# Mutating a minibinder against a MerR-type HTH protein

The target is an HTH MerR-type domain-containing protein from Chromatiaceae, possibly a single domain of it.

Target sequence: MQALQLRERAGCAEAERKAWERVGVLVAMRPAAGTGVHAQYDDANLVAALIAMEMKRMGVTASRYAAAFSALHTWLRARSSLDWPRYRVFMAPGRTEFQRSGEPTATALAGFSLDLKPLCARLFGDKRPEPLQRALPLPLGAVR

Starting binder: QRVLVEIEYTNPYSSVTIHFPAPSDSPEDIAKGAEDFHRKHGSPLPSREDLAGYTVRIRVRRLR

Predicted complex (target, then binder):
């Protein structure tokens, strides 16, 4: 997907996309430094952007986790995106671990963790709307 | 005595947890640990508005 589509789906500003790419939170599938060539992003980058948005909401600076995001990108691309929802990711500035959802984190390190299932549901569930369905509005389903 | 504190923030779209060690499970030690975590890993604690719609749950585990 192009940068605009990534931004719209993740809900981030252009300045955030650029800052995250500069520090390695996002890793474009872009060609070498050409002019007039748009950055291309894959689903792993969308997951990374969604995680960075949750970090921002929780007052956690994603750039402090650059090494953790690098490990995240490697892990996500090493397996099918169908497997991603089965996992919870733990991230610390110098460490990343993946565990099956529902398993407790074994490490005593300070860090941020996140269940990948809700993010993948937004990523893939919205991409395959059933004919009888309508796109689920984000804020409506969360309200109590 | 030493514990791992897990503050879990959940809504229908997200399940995120902040992890940090604390000397005990007392409210004072948990609050200090959360502030220390945000000092080291980010910015000040999120506002009430930032957390609107989240269920917040604190779990404590003994370190093995």

Every structure and binding effect here comes from computation rather than measurement.

## Step 1

Mutating the binder's serine 43 to threonine and arginine 48 to lysine gives a predicted loss of affinity against the parent, the best design so far. Ser43, in a loop, forms a backbone hydrogen bond with target Gly59, whereas threonine only rests against it. The pose shifts, and binder His41 loses its backbone bond to target Thr61. Position 48 makes no steady contact either way, so suspicion falls on the branched threonine.

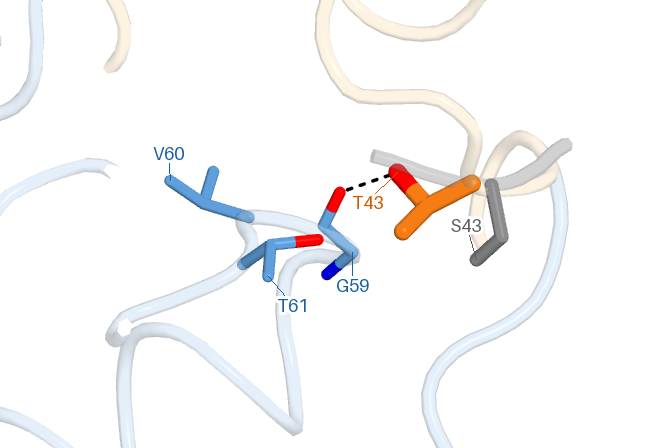
Serine 43 to threonine by target Gly59 and Thr61, with the old binder overlaid on the new pose (old side chain gray, new orange, target blue). Only one of the repeated predictions is pictured each time, with dashes for its possible hydrogen bonds; the description keeps to bonds found in a majority of the models.

## Step 2

The variant with valine 16 to serine and proline 44 to alanine is predicted to bind much better. On the binder's second strand, Val16 packs against target Glu54, Met58, Phe112 and Leu114; serine keeps only Phe112 and Leu114. Loop position 44 just grazes target Gly59 before and after. These contacts do not explain the gain, though relief of crowding or loop strain might. Both mutations pass into the new parent.

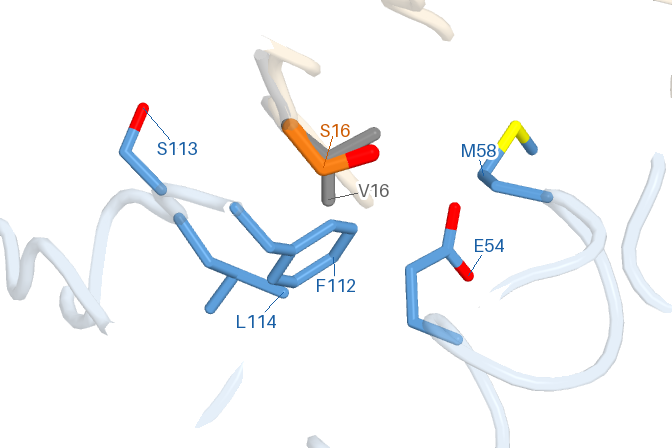
Valine 16 to serine among target Glu54, Met58, Phe112 and Leu114.

## Step 3

Calculations indicate that serine 14 to glutamate, serine 15 to aspartate, threonine 17 to glutamate and arginine 61 to methionine together disfavor binding. The new acids form salt bridges with target Arg122 and Arg88, but Glu14 sits near target Glu54 and Asp15 near target Asp115. Methionine also gives up Arg61's hydrogen bonds to the target backbone at Thr105 and Thr107. Repulsion and lost bonds plausibly outweigh the salt bridges, and the parent stays.

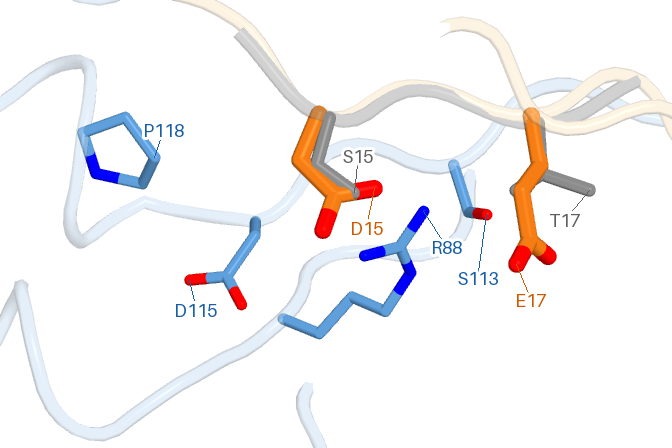
Serine 15 to aspartate and threonine 17 to glutamate near target Arg88 and Asp115.

## Step 4

With glycine 42 to histidine and proline 46 to valine, estimated affinity falls far below the parent's. Both loop residues now lean on target Gly59, and His42 hydrogen-bonds to its backbone. Meanwhile, binder His38 loses its own bond to Gly59, and Pro46's packing on target Met58 disappears. The loop may depend on glycine's compactness and proline's rigidity.

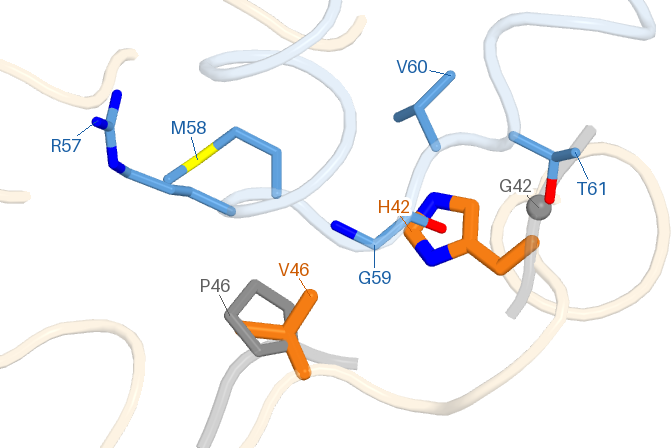
Glycine 42 to histidine and proline 46 to valine beside target Met58 and Gly59.

## Step 5

Leucine 4 to arginine, serine 16 to glutamate, isoleucine 18 to lysine and arginine 61 to leucine greatly weaken the modelled interaction. No reliable pose emerges, so the new contacts are unknown. In the parent, binder Leu4 meets target Ala108, while positions 16 and 18 face target Phe112 and its nonpolar neighbors. Putting charges there probably costs water contacts that nothing replaces.

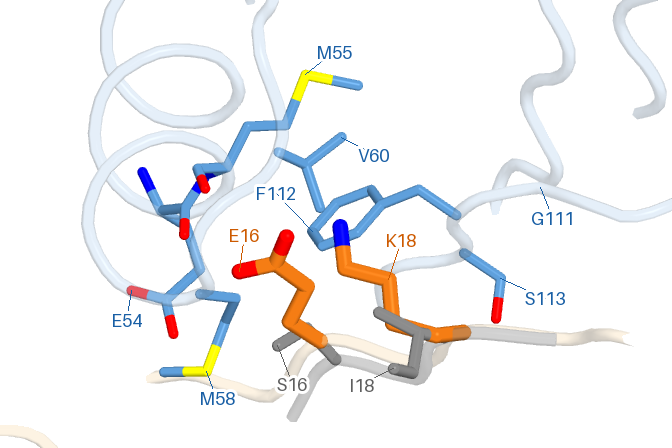
Serine 16 to glutamate and isoleucine 18 to lysine, laid onto the earlier pose near target Met58, Val60 and Phe112.

## Step 6

Tyrosine 13 to glutamate, serine 14 to alanine, histidine 19 to tyrosine and alanine 52 to arginine leave predicted affinity about level. Tyr19 preserves histidine's backbone bond to target Gly111, its hydrogen bond to Ser113 and its packing on Phe90, suggesting that either polar ring fits. Ala14 trades a hydrogen bond to target Glu54 for packing, Glu13 meets target Arg122, and Arg52 finds no steady partner. The parent is kept.

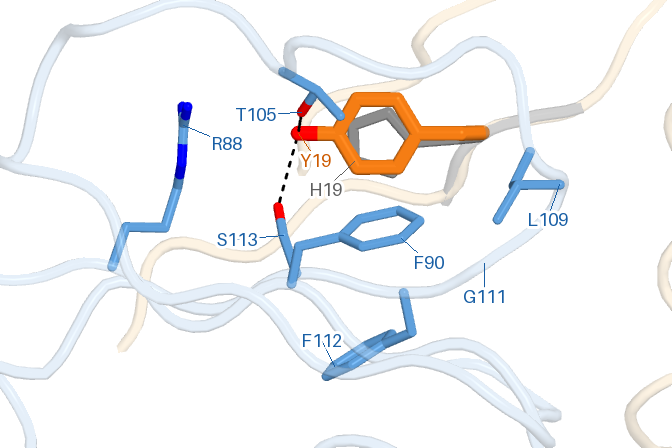
Histidine 19 to tyrosine against target Phe90, Gly111 and Ser113.

## Step 7

The variant with asparagine 11 to serine, tyrosine 13 to aspartate, glutamate 35 to leucine and serine 43 to proline is expected to bind worse. Positions 11 and 35 have no steady target contact, and position 13 remains marginal. Proline has no backbone NH to donate, and position 43's bond to target Gly59 vanishes. That is the likeliest cost, echoing step 1.

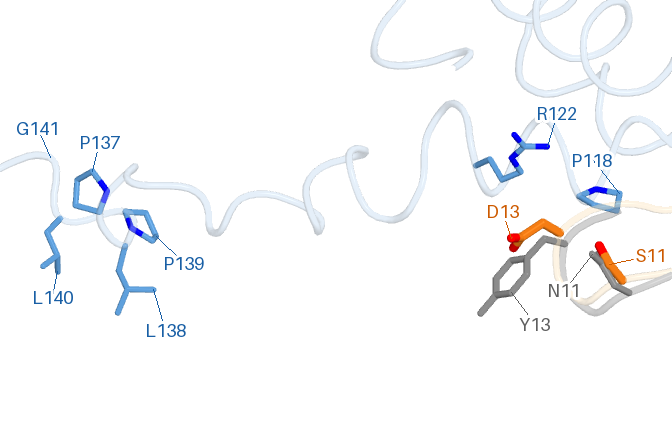
Tyrosine 13 to aspartate and asparagine 11 to serine, with target Pro118, Arg122 and Leu138.

## Step 8

Calculations indicate that leucine 4 to methionine, asparagine 11 to serine, serine 14 to alanine and alanine 52 to arginine together favor binding. Met4, on the first strand, packs on target Ala108 as leucine does, and binder Leu63 regains contact there. Ala14 rests on target Glu54 without serine's hydrogen bond, while Ser11 and Arg52 lack steady contacts. Flexible methionine may fit better, but no variant isolates it. All four mutations enter the new parent.

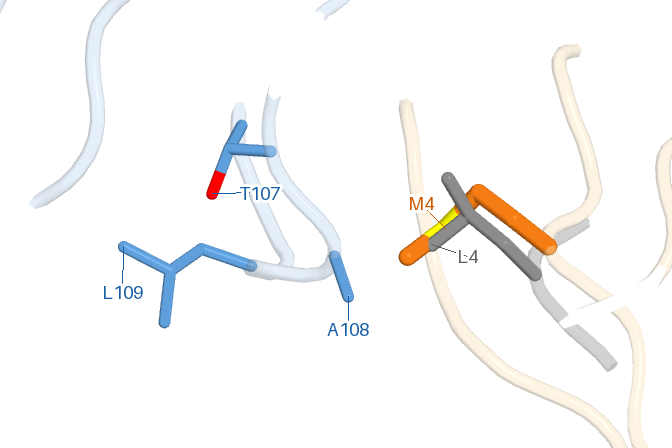
Leucine 4 to methionine beside target Thr107, Ala108 and Leu109.

## Step 9

With tyrosine 9 to arginine, serine 15 to histidine, serine 43 to histidine and proline 46 to phenylalanine, estimated affinity is below the parent's. Arg9 forms salt bridges with target Glu54 and Glu130 but approaches the like-charged Arg57. His15 keeps the backbone bond to target Asp115. The pose shifts, binder residues 38 and 43 release target Gly59, and position 46 leaves target Met58. The salt bridges apparently cannot pay for this disruption.

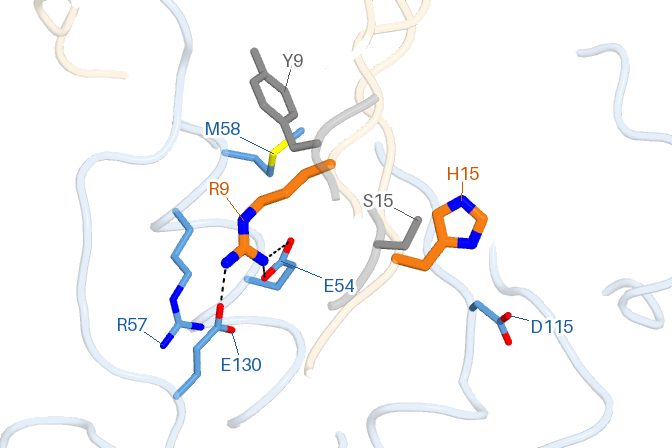
Serine 15 to histidine and tyrosine 9 to arginine near target Glu54, Arg57 and Asp115, with the old binder overlaid on the new pose.

## Step 10

Tyrosine 13 to phenylalanine and glycine 42 to serine weaken the modelled interaction. Phenylalanine only brushes target Arg122, where the parent's tyrosine packs. Ser42 hydrogen-bonds to the backbone of target Gly59, and binder His38 loses its hold there, just as in step 4. Even a small side chain at position 42 may displace a useful contact.

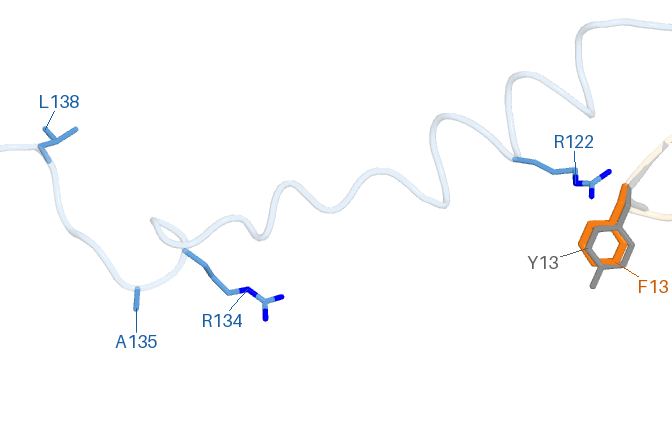
Tyrosine 13 to phenylalanine near target Arg122, Arg134 and Leu138.

## Step 11

Methionine 4 to glutamate with phenylalanine 20 to tyrosine brings a predicted loss of affinity. Glutamate abandons the packing on target Ala108, and binder Arg61 loses its bond to the backbone of target Thr107. Either ring at position 20 merely skims target Ala110. The likelier problem is a charge facing a small nonpolar patch.

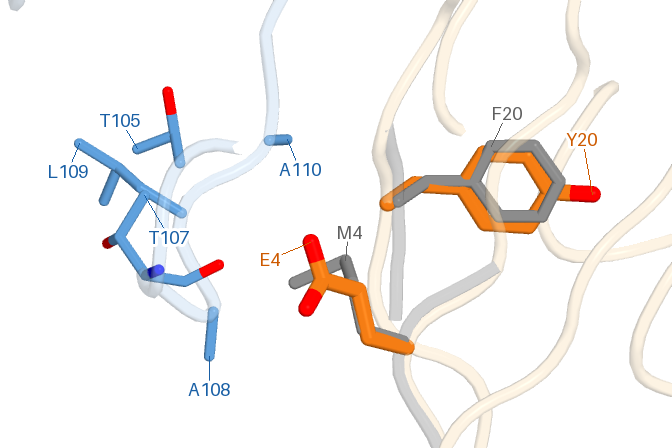
Methionine 4 to glutamate and phenylalanine 20 to tyrosine near target Ala108 and Ala110.

## Step 12

The variant with tyrosine 9 to arginine and isoleucine 18 to valine is predicted to bind worse. Arg9 again pairs with target Glu54 and Glu130 while sitting near Arg57, and Val18 picks up target Met58. The pose shifts, costing binder Ser43 its bond to target Gly59 and binder Leu51 its packing on Met58. Both Arg9 variants move the binder, suggesting that neutral tyrosine seats it better.

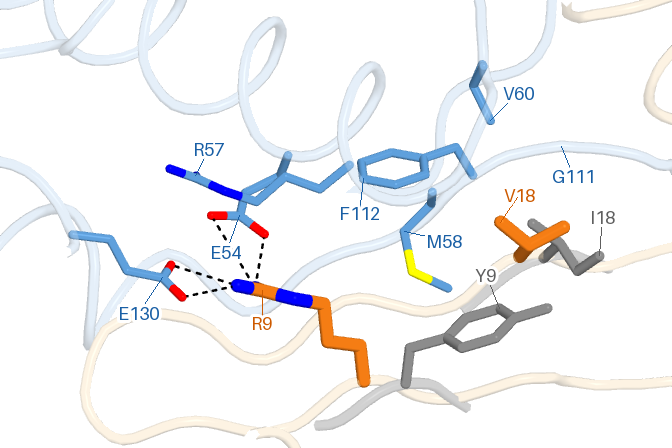
Tyrosine 9 to arginine and isoleucine 18 to valine around target Glu54, Arg57, Met58 and Glu130.

## Step 13

Calculations indicate that phenylalanine 37 to leucine, alanine 44 to methionine, proline 46 to histidine and glutamate 49 to phenylalanine strongly disfavor binding. Phe37, on the binder's helix, covers target Val60, Ala110 and Gly111; the smaller leucine scarcely reaches Ala110. Met44 and His46 make no steady contact, and binder His38 and Ser43 let go of target Gly59. Phe49's new packing on target Arg57 seems poor compensation.

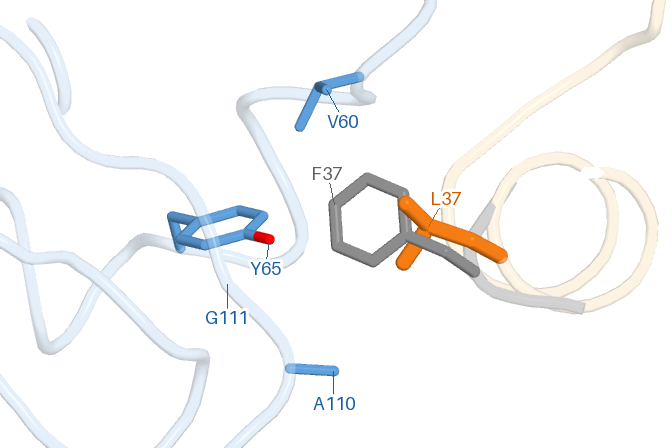
Phenylalanine 37 to leucine facing target Val60, Ala110 and Gly111.

## Step 14

With phenylalanine 20 to tyrosine and alanine 44 to phenylalanine, estimated affinity stays close to the parent's. Phe44 adds packing on target Met58, Gly59 and Arg144, while Tyr20 remains peripheral. However, binder Phe37 loses target Val60, and binder Asp50 loses its backbone bond to target Arg57. Gains and losses may cancel, and the parent stays.

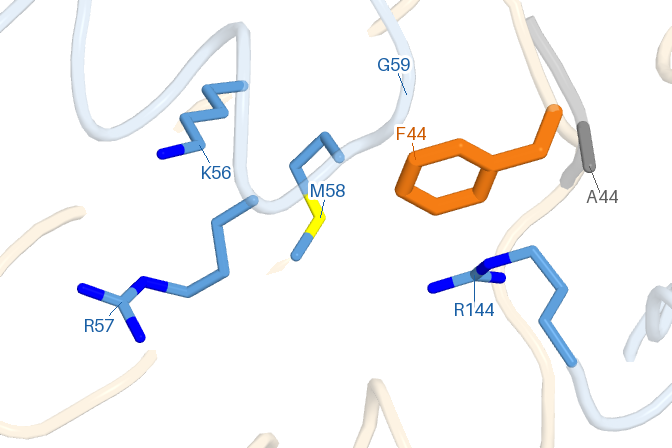
Alanine 44 to phenylalanine near target Met58, Gly59 and Arg144, with the old binder overlaid on the new pose.

## Step 15

Phenylalanine 20 to tyrosine, proline 46 to glutamate, arginine 52 to glycine and leucine 63 to isoleucine weaken the modelled interaction. Glu46 gives up target Met58 for a glancing contact with Lys56, and Ile63 largely withdraws from target Ala108. Tyr20 and Gly52 change no direct contact. Lost nonpolar packing, perhaps with a floppier loop, could explain the decline.

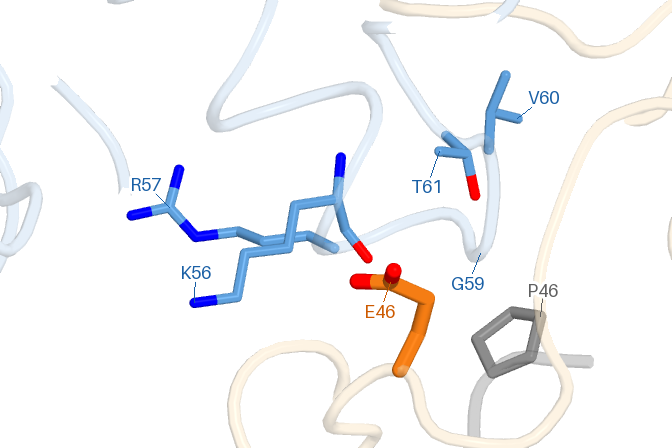
Proline 46 to glutamate near target Lys56 and Arg57, with the old binder overlaid on the new pose.

## Step 16

Tyrosine 13 to tryptophan with alanine 44 to glutamine leaves predicted affinity essentially unchanged. Tryptophan only skirts target Pro118, Leu119 and Arg122, without tyrosine's packing on the arginine. Glutamine lightly touches target Met58 and Gly59. These loop positions appear to have room for bulk without rewarding it, and the parent is retained.

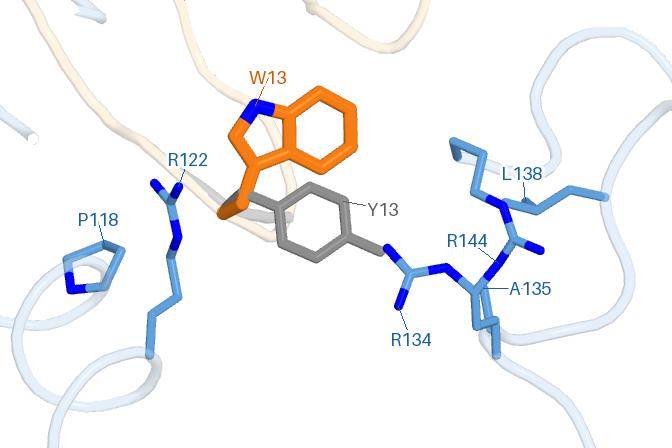
Tyrosine 13 to tryptophan near target Pro118 and Arg122.

## Step 17

The variant with phenylalanine 20 to leucine and proline 46 to serine is expected to bind worse. Neither new residue holds a steady target contact. Phe20 offers little direct contact to lose, but Pro46's packing on target Met58 goes, as do the bonds from binder His38 to target Gly59 and binder Asp50 to target Arg57. Proline may help organize this whole region.

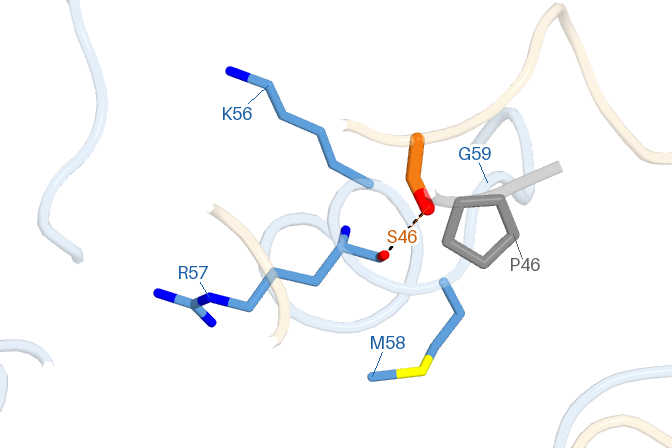
Proline 46 to serine near target Met58 and Gly59, with the old binder overlaid on the new pose.

## Step 18

Calculations indicate that isoleucine 18 to tyrosine with arginine 59 to methionine disfavors binding. Where isoleucine makes only light contact, tyrosine packs on target Met58, Val60 and Phe112 and hydrogen-bonds to Met58's backbone. Yet binder Tyr54 loses its packing on target Glu54 and Met58, so the new ring may crowd an existing one. Binder position 59 has no steady contact either way.

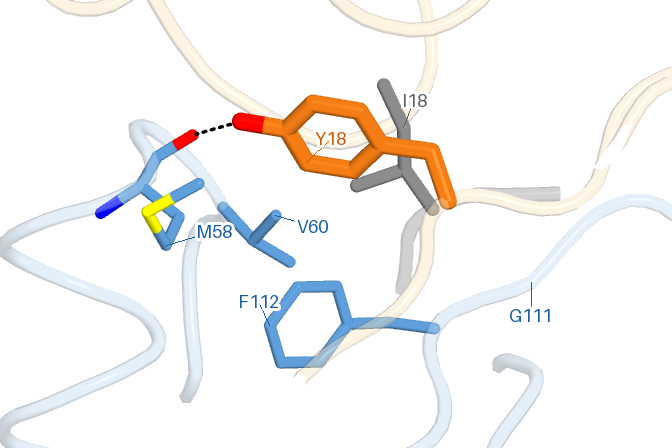
Isoleucine 18 to tyrosine among target Met58, Val60 and Phe112.

## Step 19

With alanine 14 to leucine, phenylalanine 20 to tyrosine, aspartate 50 to glutamine and tyrosine 54 to phenylalanine, estimated affinity is far below the parent's. Binder Tyr54 hydrogen-bonds to target Glu54 and Arg57 and packs on both and on Met58. Phenylalanine, lacking the hydroxyl, retains only the Arg57 packing. Gln50 also loses the backbone bond to Arg57, while Leu14 and Tyr20 keep their predecessors' contacts. The missing hydroxyl is a plausible cause, though not an isolated one.

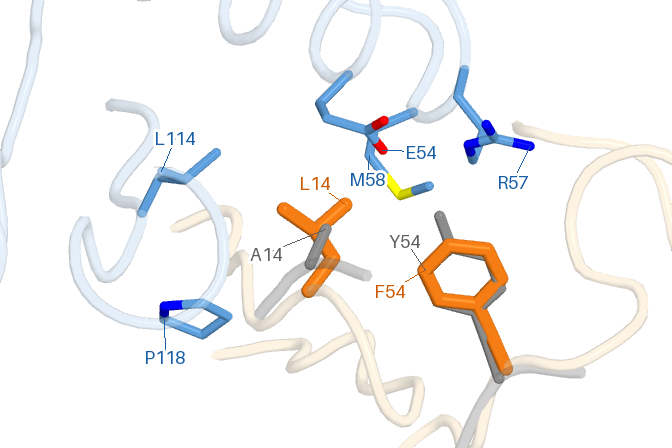
Tyrosine 54 to phenylalanine and alanine 14 to leucine near target Glu54, Arg57 and Met58.

## The best design

The step 8 design is best overall, with a confidently modelled interface and much stronger predicted binding than the start. It carries leucine 4 to methionine, asparagine 11 to serine, serine 14 to alanine, valine 16 to serine, proline 44 to alanine and alanine 52 to arginine.

Final binder: QRVMVEIEYTSPYASSTIHFPAPSDSPEDIAKGAEDFHRKHGSALPSREDLRGYTVRIRVRRLR

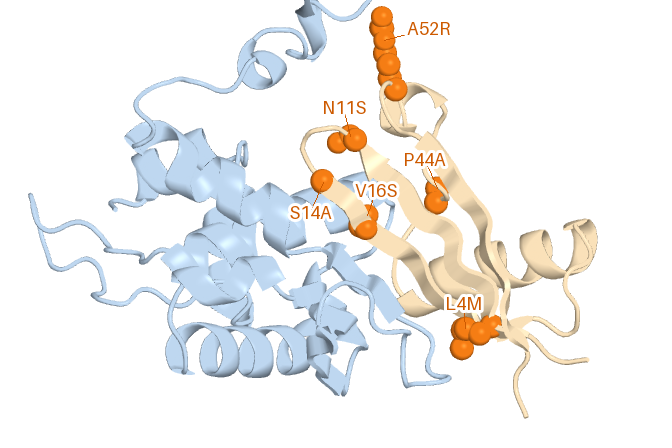
The whole final complex, with the target pale blue, the binder pale orange and side chains that differ from the start as orange spheres.

## What this target wants

Because mutations come in groups, preferences at single positions are inferences. The predictions favor a binder strand whose residues 15, 17 and 19 pair backbone to backbone with target Asp115, Ser113 and Gly111. Small, uncharged side chains suit positions 14 and 16, and a polar ring suits 19.

Around target Glu54, Arg57 and Met58, they favor binder Tyr9, Pro46, Leu51 and Tyr54 with its hydroxyl. Target Gly59 and Thr61 are best met by binder His38, His41 and Ser43, with Gly42 left bare. Binder Phe37 supplies a broad ring over target Val60 and Ala110, while nonpolar Met4 and Leu63 cover target Ala108 and binder Arg61 bonds to the neighboring backbone.

The predictions disfavor charges at binder positions 4, 9, 16 and 18, acids beside target Glu54 or Asp115, a large ring at 18, and replacing Gly42, Ser43 or Pro46. Above all, they discourage new contacts that displace those already holding the binder in place.